Nanobody substitutions against a putative Se/S carrier protein-like domain

The starting design was a 117-residue nanobody modelled against a putative Se/S carrier protein-like domain-containing protein from Carboxydocella. Nothing here was measured: every structure and outcome is a prediction.

Target: MIRELIKLKNFCCLVFSSAQQALAAEHIVDTRALPALIIPTPRIITASCGLSLKCRLEDEATVTAVLRAEGIEPEACYICTEGQLPVLKWKGT

Starting nanobody: DVQLVESGGGVVQPGGSLRLSCVASGYTDDINLMGWYRQAPGKEREKVAHIFYFGFTYYADSAKGRFTISRDESKNTVYLQMNSLRPEDTAAYYCRARTLRYFKSYWGQGTLVTVSS

In silico complex, binder last:
């Protein structure tokens, strides 16, 4: 059974250093049909850019690997859970 | 399923303007992105402009400053206002909608834009 990504309450949030970087990442997501969705960055996350990618926990490694292969390094990845503070999963170099 | 119907194409002189419309019908609540692509004869289809469900817009470099994407209050109709048209803008223009549930894309049949002197 496929679950809708927008309704997901426990997810990874990839943040970016600029809107240009976030939109380049979204283009890759779109053309490669990756299981990720561009969203407004959650207010509780301090990030350089107000655009982020949301994906399932199990999909994050694949999404990140494809972005990196295309020359895009996300600023950071957070694990977001409803009702809790985001937990930093990793920070980009 | 989603059906898309484009309109507003035609023949204009260089420097002219056209406004394209795309009406979405069917299961439209699941659309997270609508946008415009174009394909000139002998060329690959290229992205022109997108509008995301939260209102953010994207433009290809060839469209920036000349084209504006917008949508109506219902969010089921998107427009492409094309100003300062050039012969290289001549193409079939296609509307696209992408759904959230399965990341599925739907395409219109296209509307022809011809810019000739």
């Amino acid at each position: 059974m496929i679950r809708e990504l927008i309704k997901l309450k426990n997810f990874c949030c990839l943040v970016f250093s600029s809107a240009q970087q976030a939109l380049a990442a979204e283009h890759i997501v779109d053309t490669r049909a990756l299981p990720a969705l561009i969203i407004p960055t959650p207010r509780i996350i301090t990030a350089s850019c107000g655009l982020s990618l949301k994906c399932r926990l199990e999909d994050e490694a694949t999404v990140t690997a494809v972005l990196r292969a295309e020359g895009i390094e996300p600023e950071a990845c957070y694990i977001c859970t409803e009702g809790q503070l985001p937990v930093l999963k990793w920070k980009g170099t | 399923d989603v059906q898309l119907v484009e309109s507003g194409g035609g023949v204009v002189q260089p420097g002219g303007s056209l406004r394209l419309s795309c009406v979405a019908s069917g299961y439209t609540d699941d659309i997270n992105l609508m946008g415009w692509y174009r394909q000139a004869p002998g060329k690959e289809r290229e992205k022109v402009a997108h509008i995301f469900y939260f209102g953010f817009t994207y433009y290809a470099d060839s469209a920036k400053g000349r084209f504006t994407i917008s949508r109506d209050e219902s969010k089921n109709t998107v427009y492409l206002q094309m100003n300062s048209l050039r012969p290289e803008d001549t193409a079939a223009y296609y509307c696209r909608a992408r759904t959230l549930r399965y990341f599925k894309s739907y395409w219109g049949q296209g509307t022809l834009v011809t810019v000739s002197s």

Numbering is sequential along each chain, without an antibody scheme. The nanobody's CDR2 laid F52, F54 and F56 across a largely hydrophobic surface that included target L23, L51 and strand residues I38 to P40. In CDR3, L100 rested against target I6 and L37, F103 lay by target P35, and R96 and R98 formed salt bridges with target D30. Each variant was compared with the parent sequence, meaning the best design at that point.

F56L ranked far worse. Binder F56 had covered target L23 and L51, and with leucine the complex could not be placed reliably. This starting interface may have depended on the ring's extra surface.

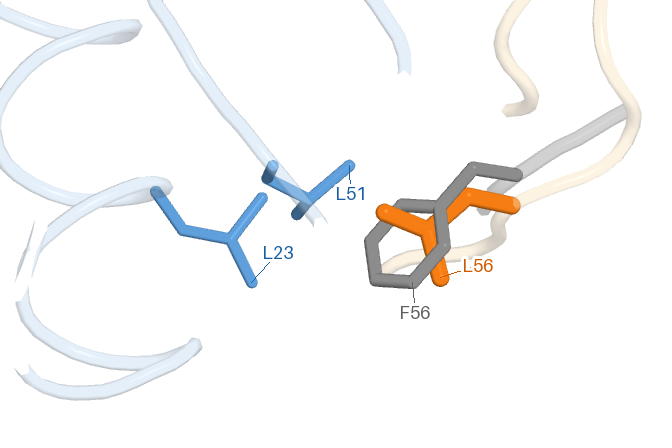
F56L beside target L23 and L51, with the old side chain gray, the new one orange and target residues blue. Dashes in these pictures mark polar contacts in a single prediction; some don't hold up in repeat predictions, and the text doesn't count them.

H50K with Y58N ranked better and was carried forward. Binder H50 had only grazed target D30, whereas the longer, positively charged lysine bridged to both E26 and D30 on the target helix. Position 58 stayed in marginal contact with target L23, and binder K47 lost its hydrogen bond to target H27. Charge pairing is the likeliest explanation, though neither substitution was tried alone.

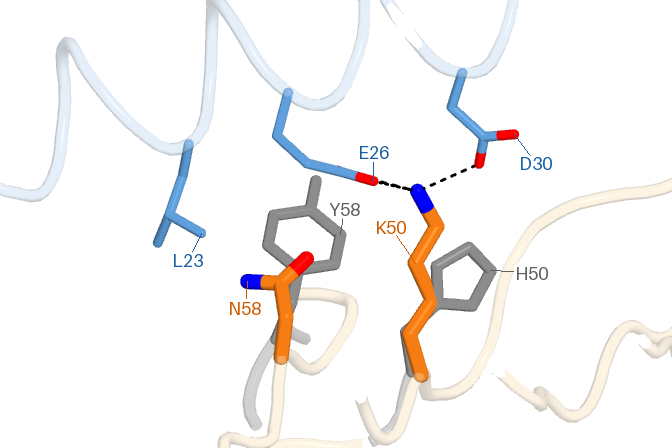
H50K and Y58N with target L23, E26 and D30.

F54T with L100H was inferior by the score. Binder F54 had reached target I38, I39, P40 and L51, but threonine kept only P40. Histidine retained target I6 and L37 while losing I2, and binder Y53 lost target L37. Both substitutions put polar groups against nonpolar surface, so either could have contributed.

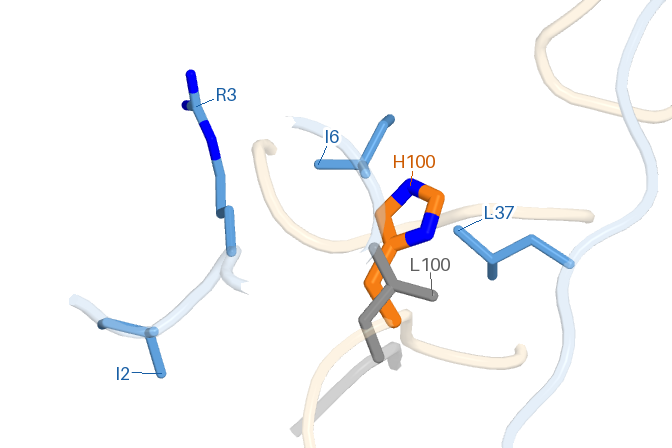
L100H among target I2, R3, I6 and L37.

Y27M was predicted to be tolerated, with no gain to carry forward. Neither side chain at this CDR1 position made lasting contact with the target.

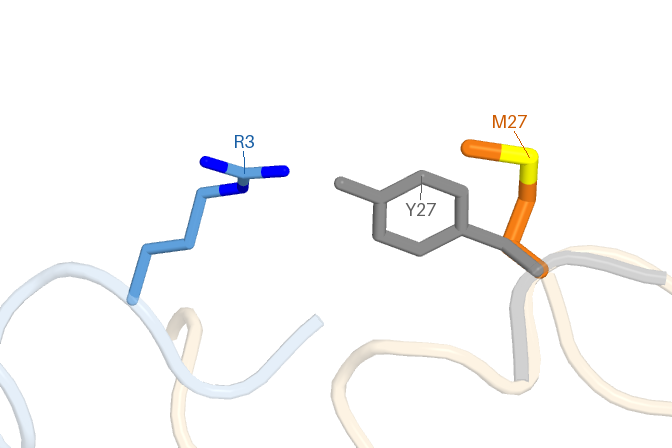
Y27M and target R3.

Y27R with F54L was predicted to be severely damaging, and no dependable binding mode emerged. Since binder position 27 had lain outside the interface, suspicion falls on replacing the broad F54 ring with leucine, although the new arginine cannot be cleared.

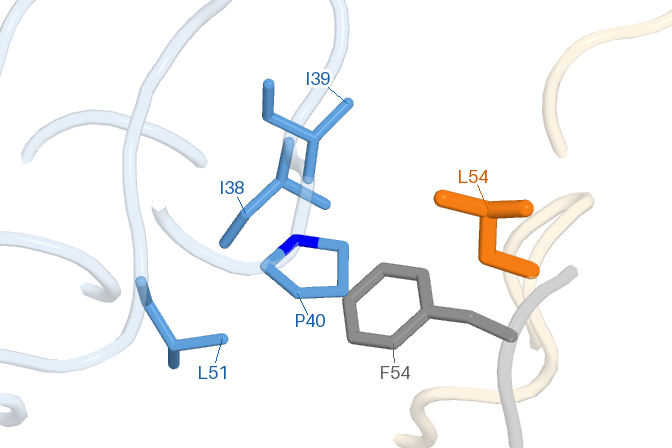
F54L near target I38, I39, P40 and L51.

K50R ranked worse. Arginine kept both salt bridges to target E26 and D30, and binder R98 even gained one to E26. The contacts do not explain the decline.

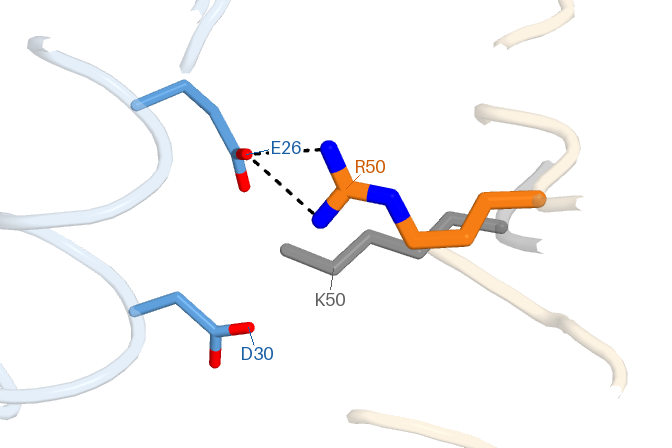
K50R facing target E26 and D30.

F103Y left the ranking about level and was not retained. Binder F103 had lain against target loop residues L34 and P35. Tyrosine kept P35 alone, suggesting that the added hydroxyl offered little.

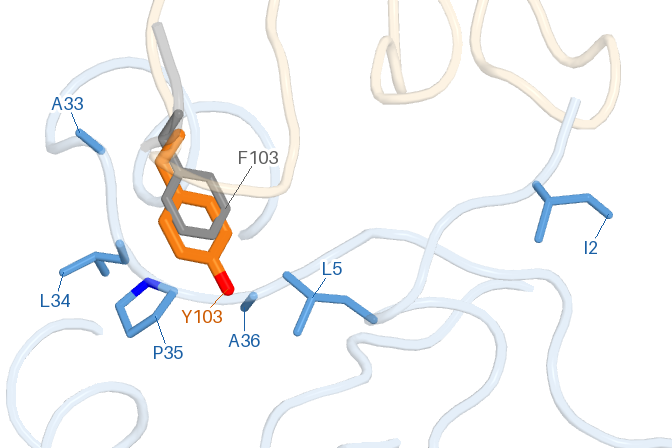
F103Y beside the target loop from A33 to A36.

R98K with L100I was predicted to be tolerated, and the parent sequence stood. Lysine preserved the salt bridge to target D30, isoleucine preserved contact with target I2, I6 and L37, and binder N58 settled against target L23. Each new side chain apparently did its predecessor's job.

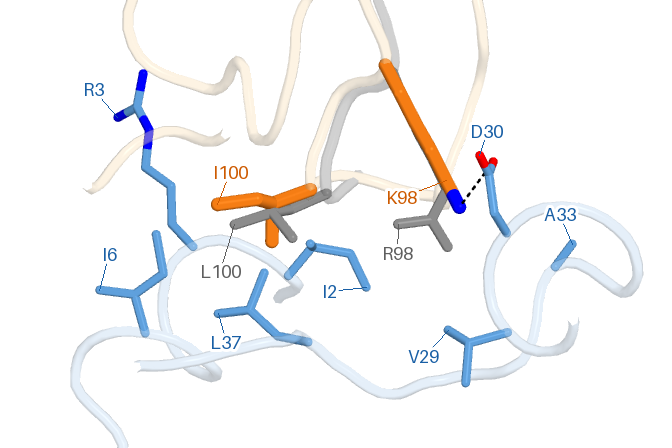
R98K and L100I with target I2, I6, D30 and L37.

L100F was superior by the score and entered the parent sequence. The ring kept target I6 and L37 but gave up I2. Binder F103 came onto target L37 as binder N32 and Y53 withdrew from it, and N58 met target L23. A broad aromatic face may cover this hydrophobic patch better than a branched aliphatic chain.

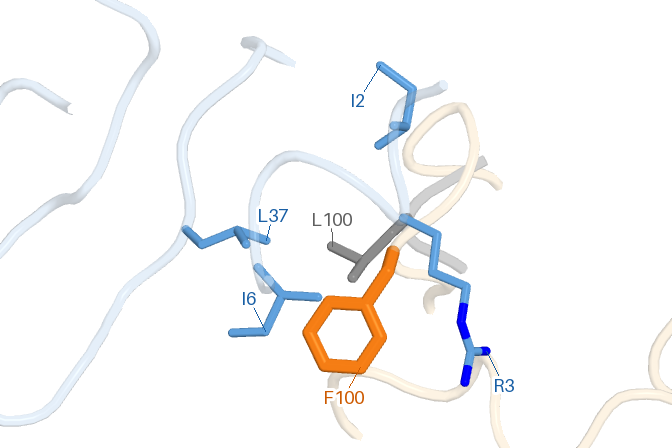
L100F among target I2, R3, I6 and L37.

N32Y ranked about the same and was not adopted here. Where asparagine had only brushed target L37, tyrosine lay against L37 and I38 and hydrogen-bonded to the I38 backbone. Binder R98 also gained a bond to the backbone of target D30. Added contacts did not guarantee a better ranking.

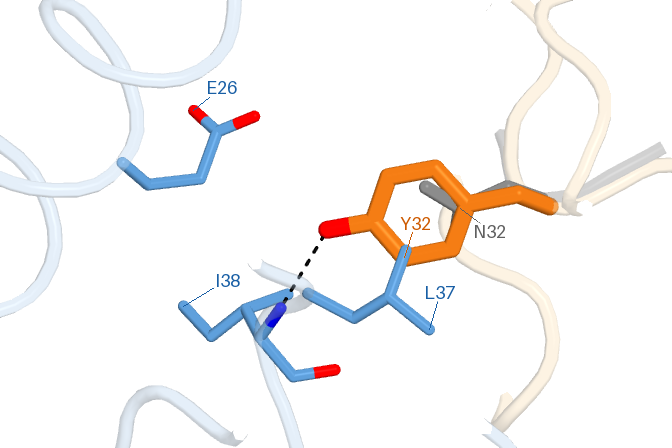
N32Y near target E26, L37 and I38.

R101S with F103P was predicted to be damaging. Binder R101 had no persistent partner in this parent, and serine merely approached target R3. Proline gave up the contacts of F103 with target P35 and L37 and only skimmed A33. That lost packing is the more plausible cause.

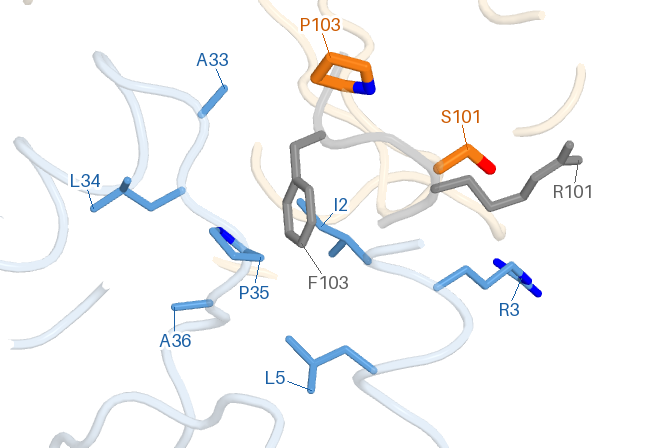
R101S and F103P with target R3, A33 and P35.

L33Y with F54G ranked far worse and could not be docked with confidence. Glycine removed the entire side chain that had spanned target I38 to P40 and L51. Tyrosine also added bulk where binder L33 had lain just within reach of target E26 and D30, so the causes cannot be separated.

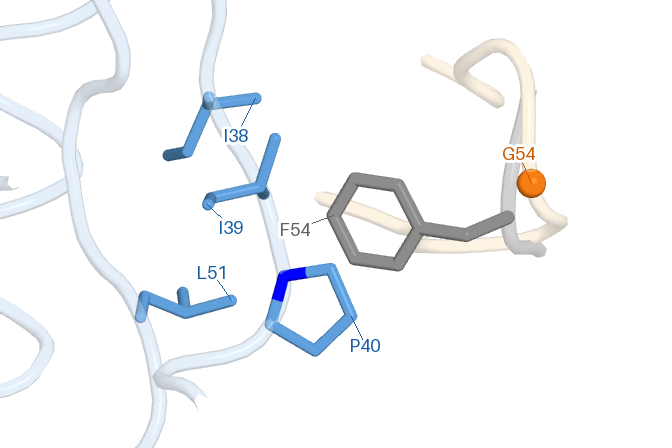
F54G near target I38, I39, P40 and L51.

R101K with F103G was greatly inferior by the score. Lysine made only glancing contact with target E4, and glycine kept none of the packing against target P35 and L37. Binder F100 picked up target R3, without compensating. This again suggests that position 103 needs a substantial side chain, although position 101 changed too.

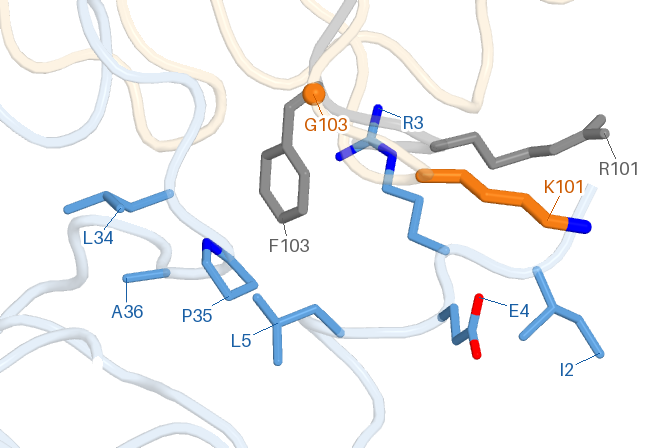
R101K and F103G with target R3, E4 and P35.

D29Y with Y102W ranked worse. Binder position 29 went from no stable contact to a faint one with target R3, position 102 lost its slight contact with target I2, and binder R101 met target M1. Neither new ring found a real seat, but these small shifts leave the decline unexplained.

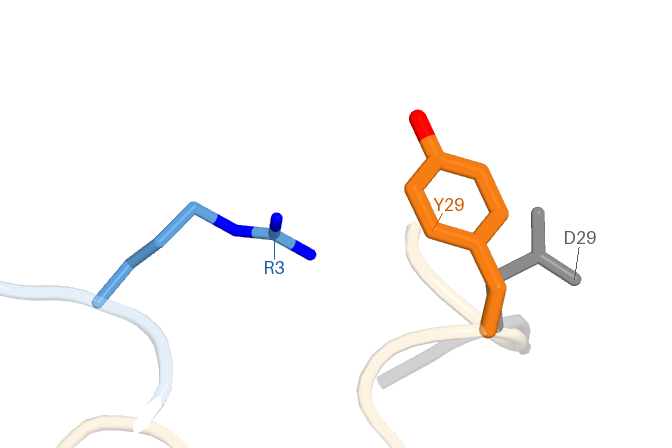
D29Y and target R3.

N32Y with F56L was predicted to be advantageous, and both joined the parent sequence. Tyrosine again engaged target L37 and I38, including the I38 backbone, to which binder Y53 now also hydrogen-bonded. Leucine kept target L51 and released L23. N32Y alone had been neutral on the same parent, so the gain needed F56L, which had been severely damaging in the starting design. The anchors added since may have made the smaller side chain affordable.

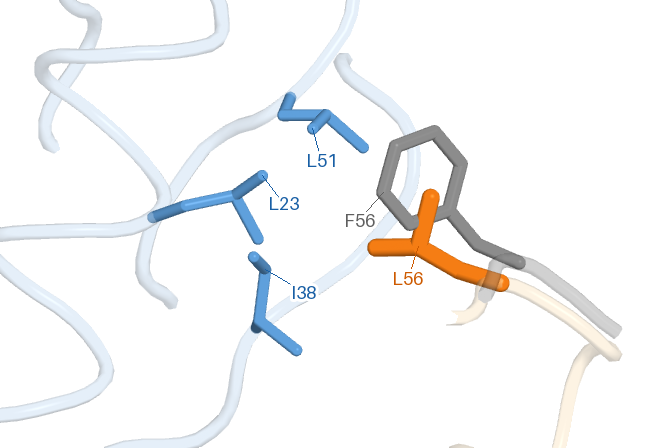
F56L with target L23, I38 and L51.

F54V with R96K ranked far worse, leaving the binding mode unresolved. Valine offered much less surface than F54 to target I38 to P40 and L51, while lysine altered the reach of a binder residue that had bridged to target D30. Either could matter, but every variant lacking F54 had fared worse.

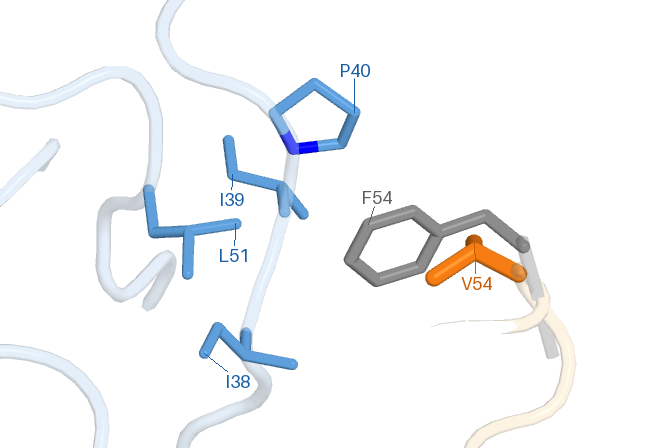
F54V near target I38, I39, P40 and L51.

N58D with F100L was inferior by the score. Aspartate stayed against target L23 but brought a negative charge close to target E26. Leucine still reached target I6 and L37, though it reversed an earlier gain. Binder Y32 lost its packing against target I38, and Y53 its backbone bond there. Repulsion and the missing ring may both have contributed.

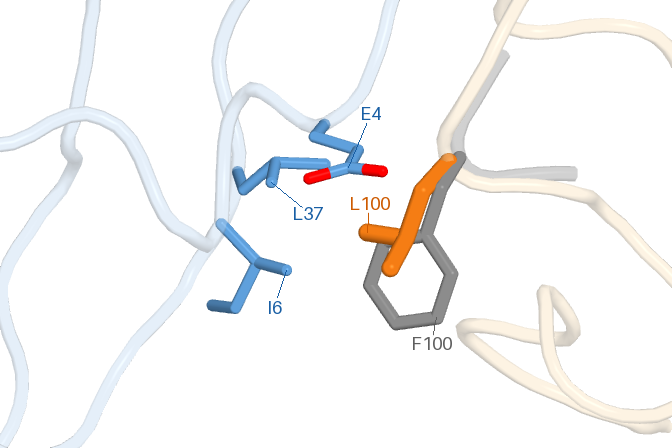
F100L with target E4, I6 and L37.

F52Q with L56F was predicted to be severely damaging, and no trustworthy complex resulted. Binder F52 had lain against target E26 and I38, and L56 against target L51. Because F56 had been compatible with earlier parents, the polar glutamine in place of a ring is the stronger suspect.

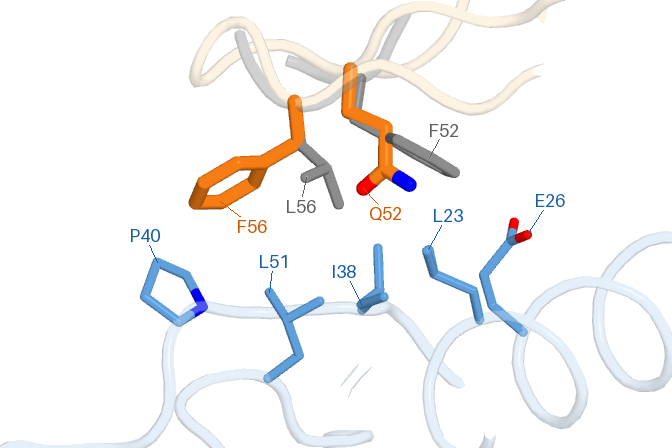
F52Q and L56F, laid onto the earlier design's pose, with target L23, E26, I38, P40 and L51.

The best design carried N32Y, H50K, F56L, Y58N and L100F. It ranked far better than the start, and its interface was predicted with confidence.

Final nanobody: DVQLVESGGGVVQPGGSLRLSCVASGYTDDIYLMGWYRQAPGKEREKVAKIFYFGLTNYADSAKGRFTISRDESKNTVYLQMNSLRPEDTAAYYCRARTFRYFKSYWGQGTLVTVSS

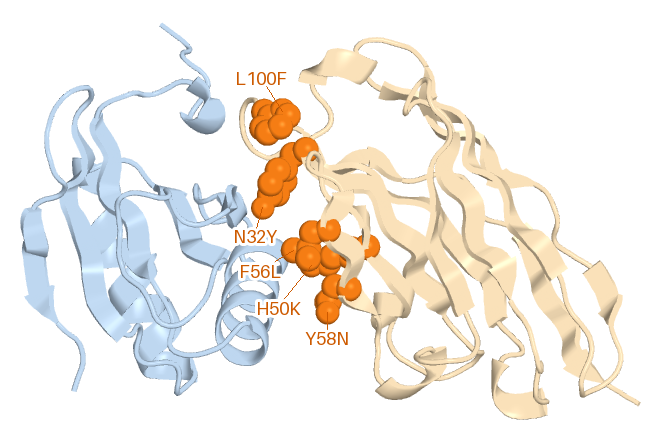
The final complex, with the target pale blue, the binder pale orange and side chains that differ from the start as orange spheres.

The predictions favor aromatic cover for the target's hydrophobic strands and positive charge opposite its acidic helix. Binder F54 spanned target I38 to P40 and L51, F52 met target E26 and I38, and F100 covered target I6 and L37. Position 103 accepted phenylalanine or tyrosine beside target P35. Among these four positions, only the preference for F100 over leucine was shown by a single substitution, and the case against shrinking the others rests on paired changes. Opposite target E26 and D30, lysine was preferred to arginine at binder position 50, with R96 and either arginine or lysine at 98 also pairing with D30. Binder Y32 and Y53 bonded to the target's I38 backbone, and L56 was favored only alongside Y32 in the strengthened interface.

The predictions argue against small or polar replacements for the rings at binder positions 52, 54, 100 and 103, and against an acid at 58 near target E26. Substitutions at the peripheral binder positions 27, 29 and 102 showed no benefit.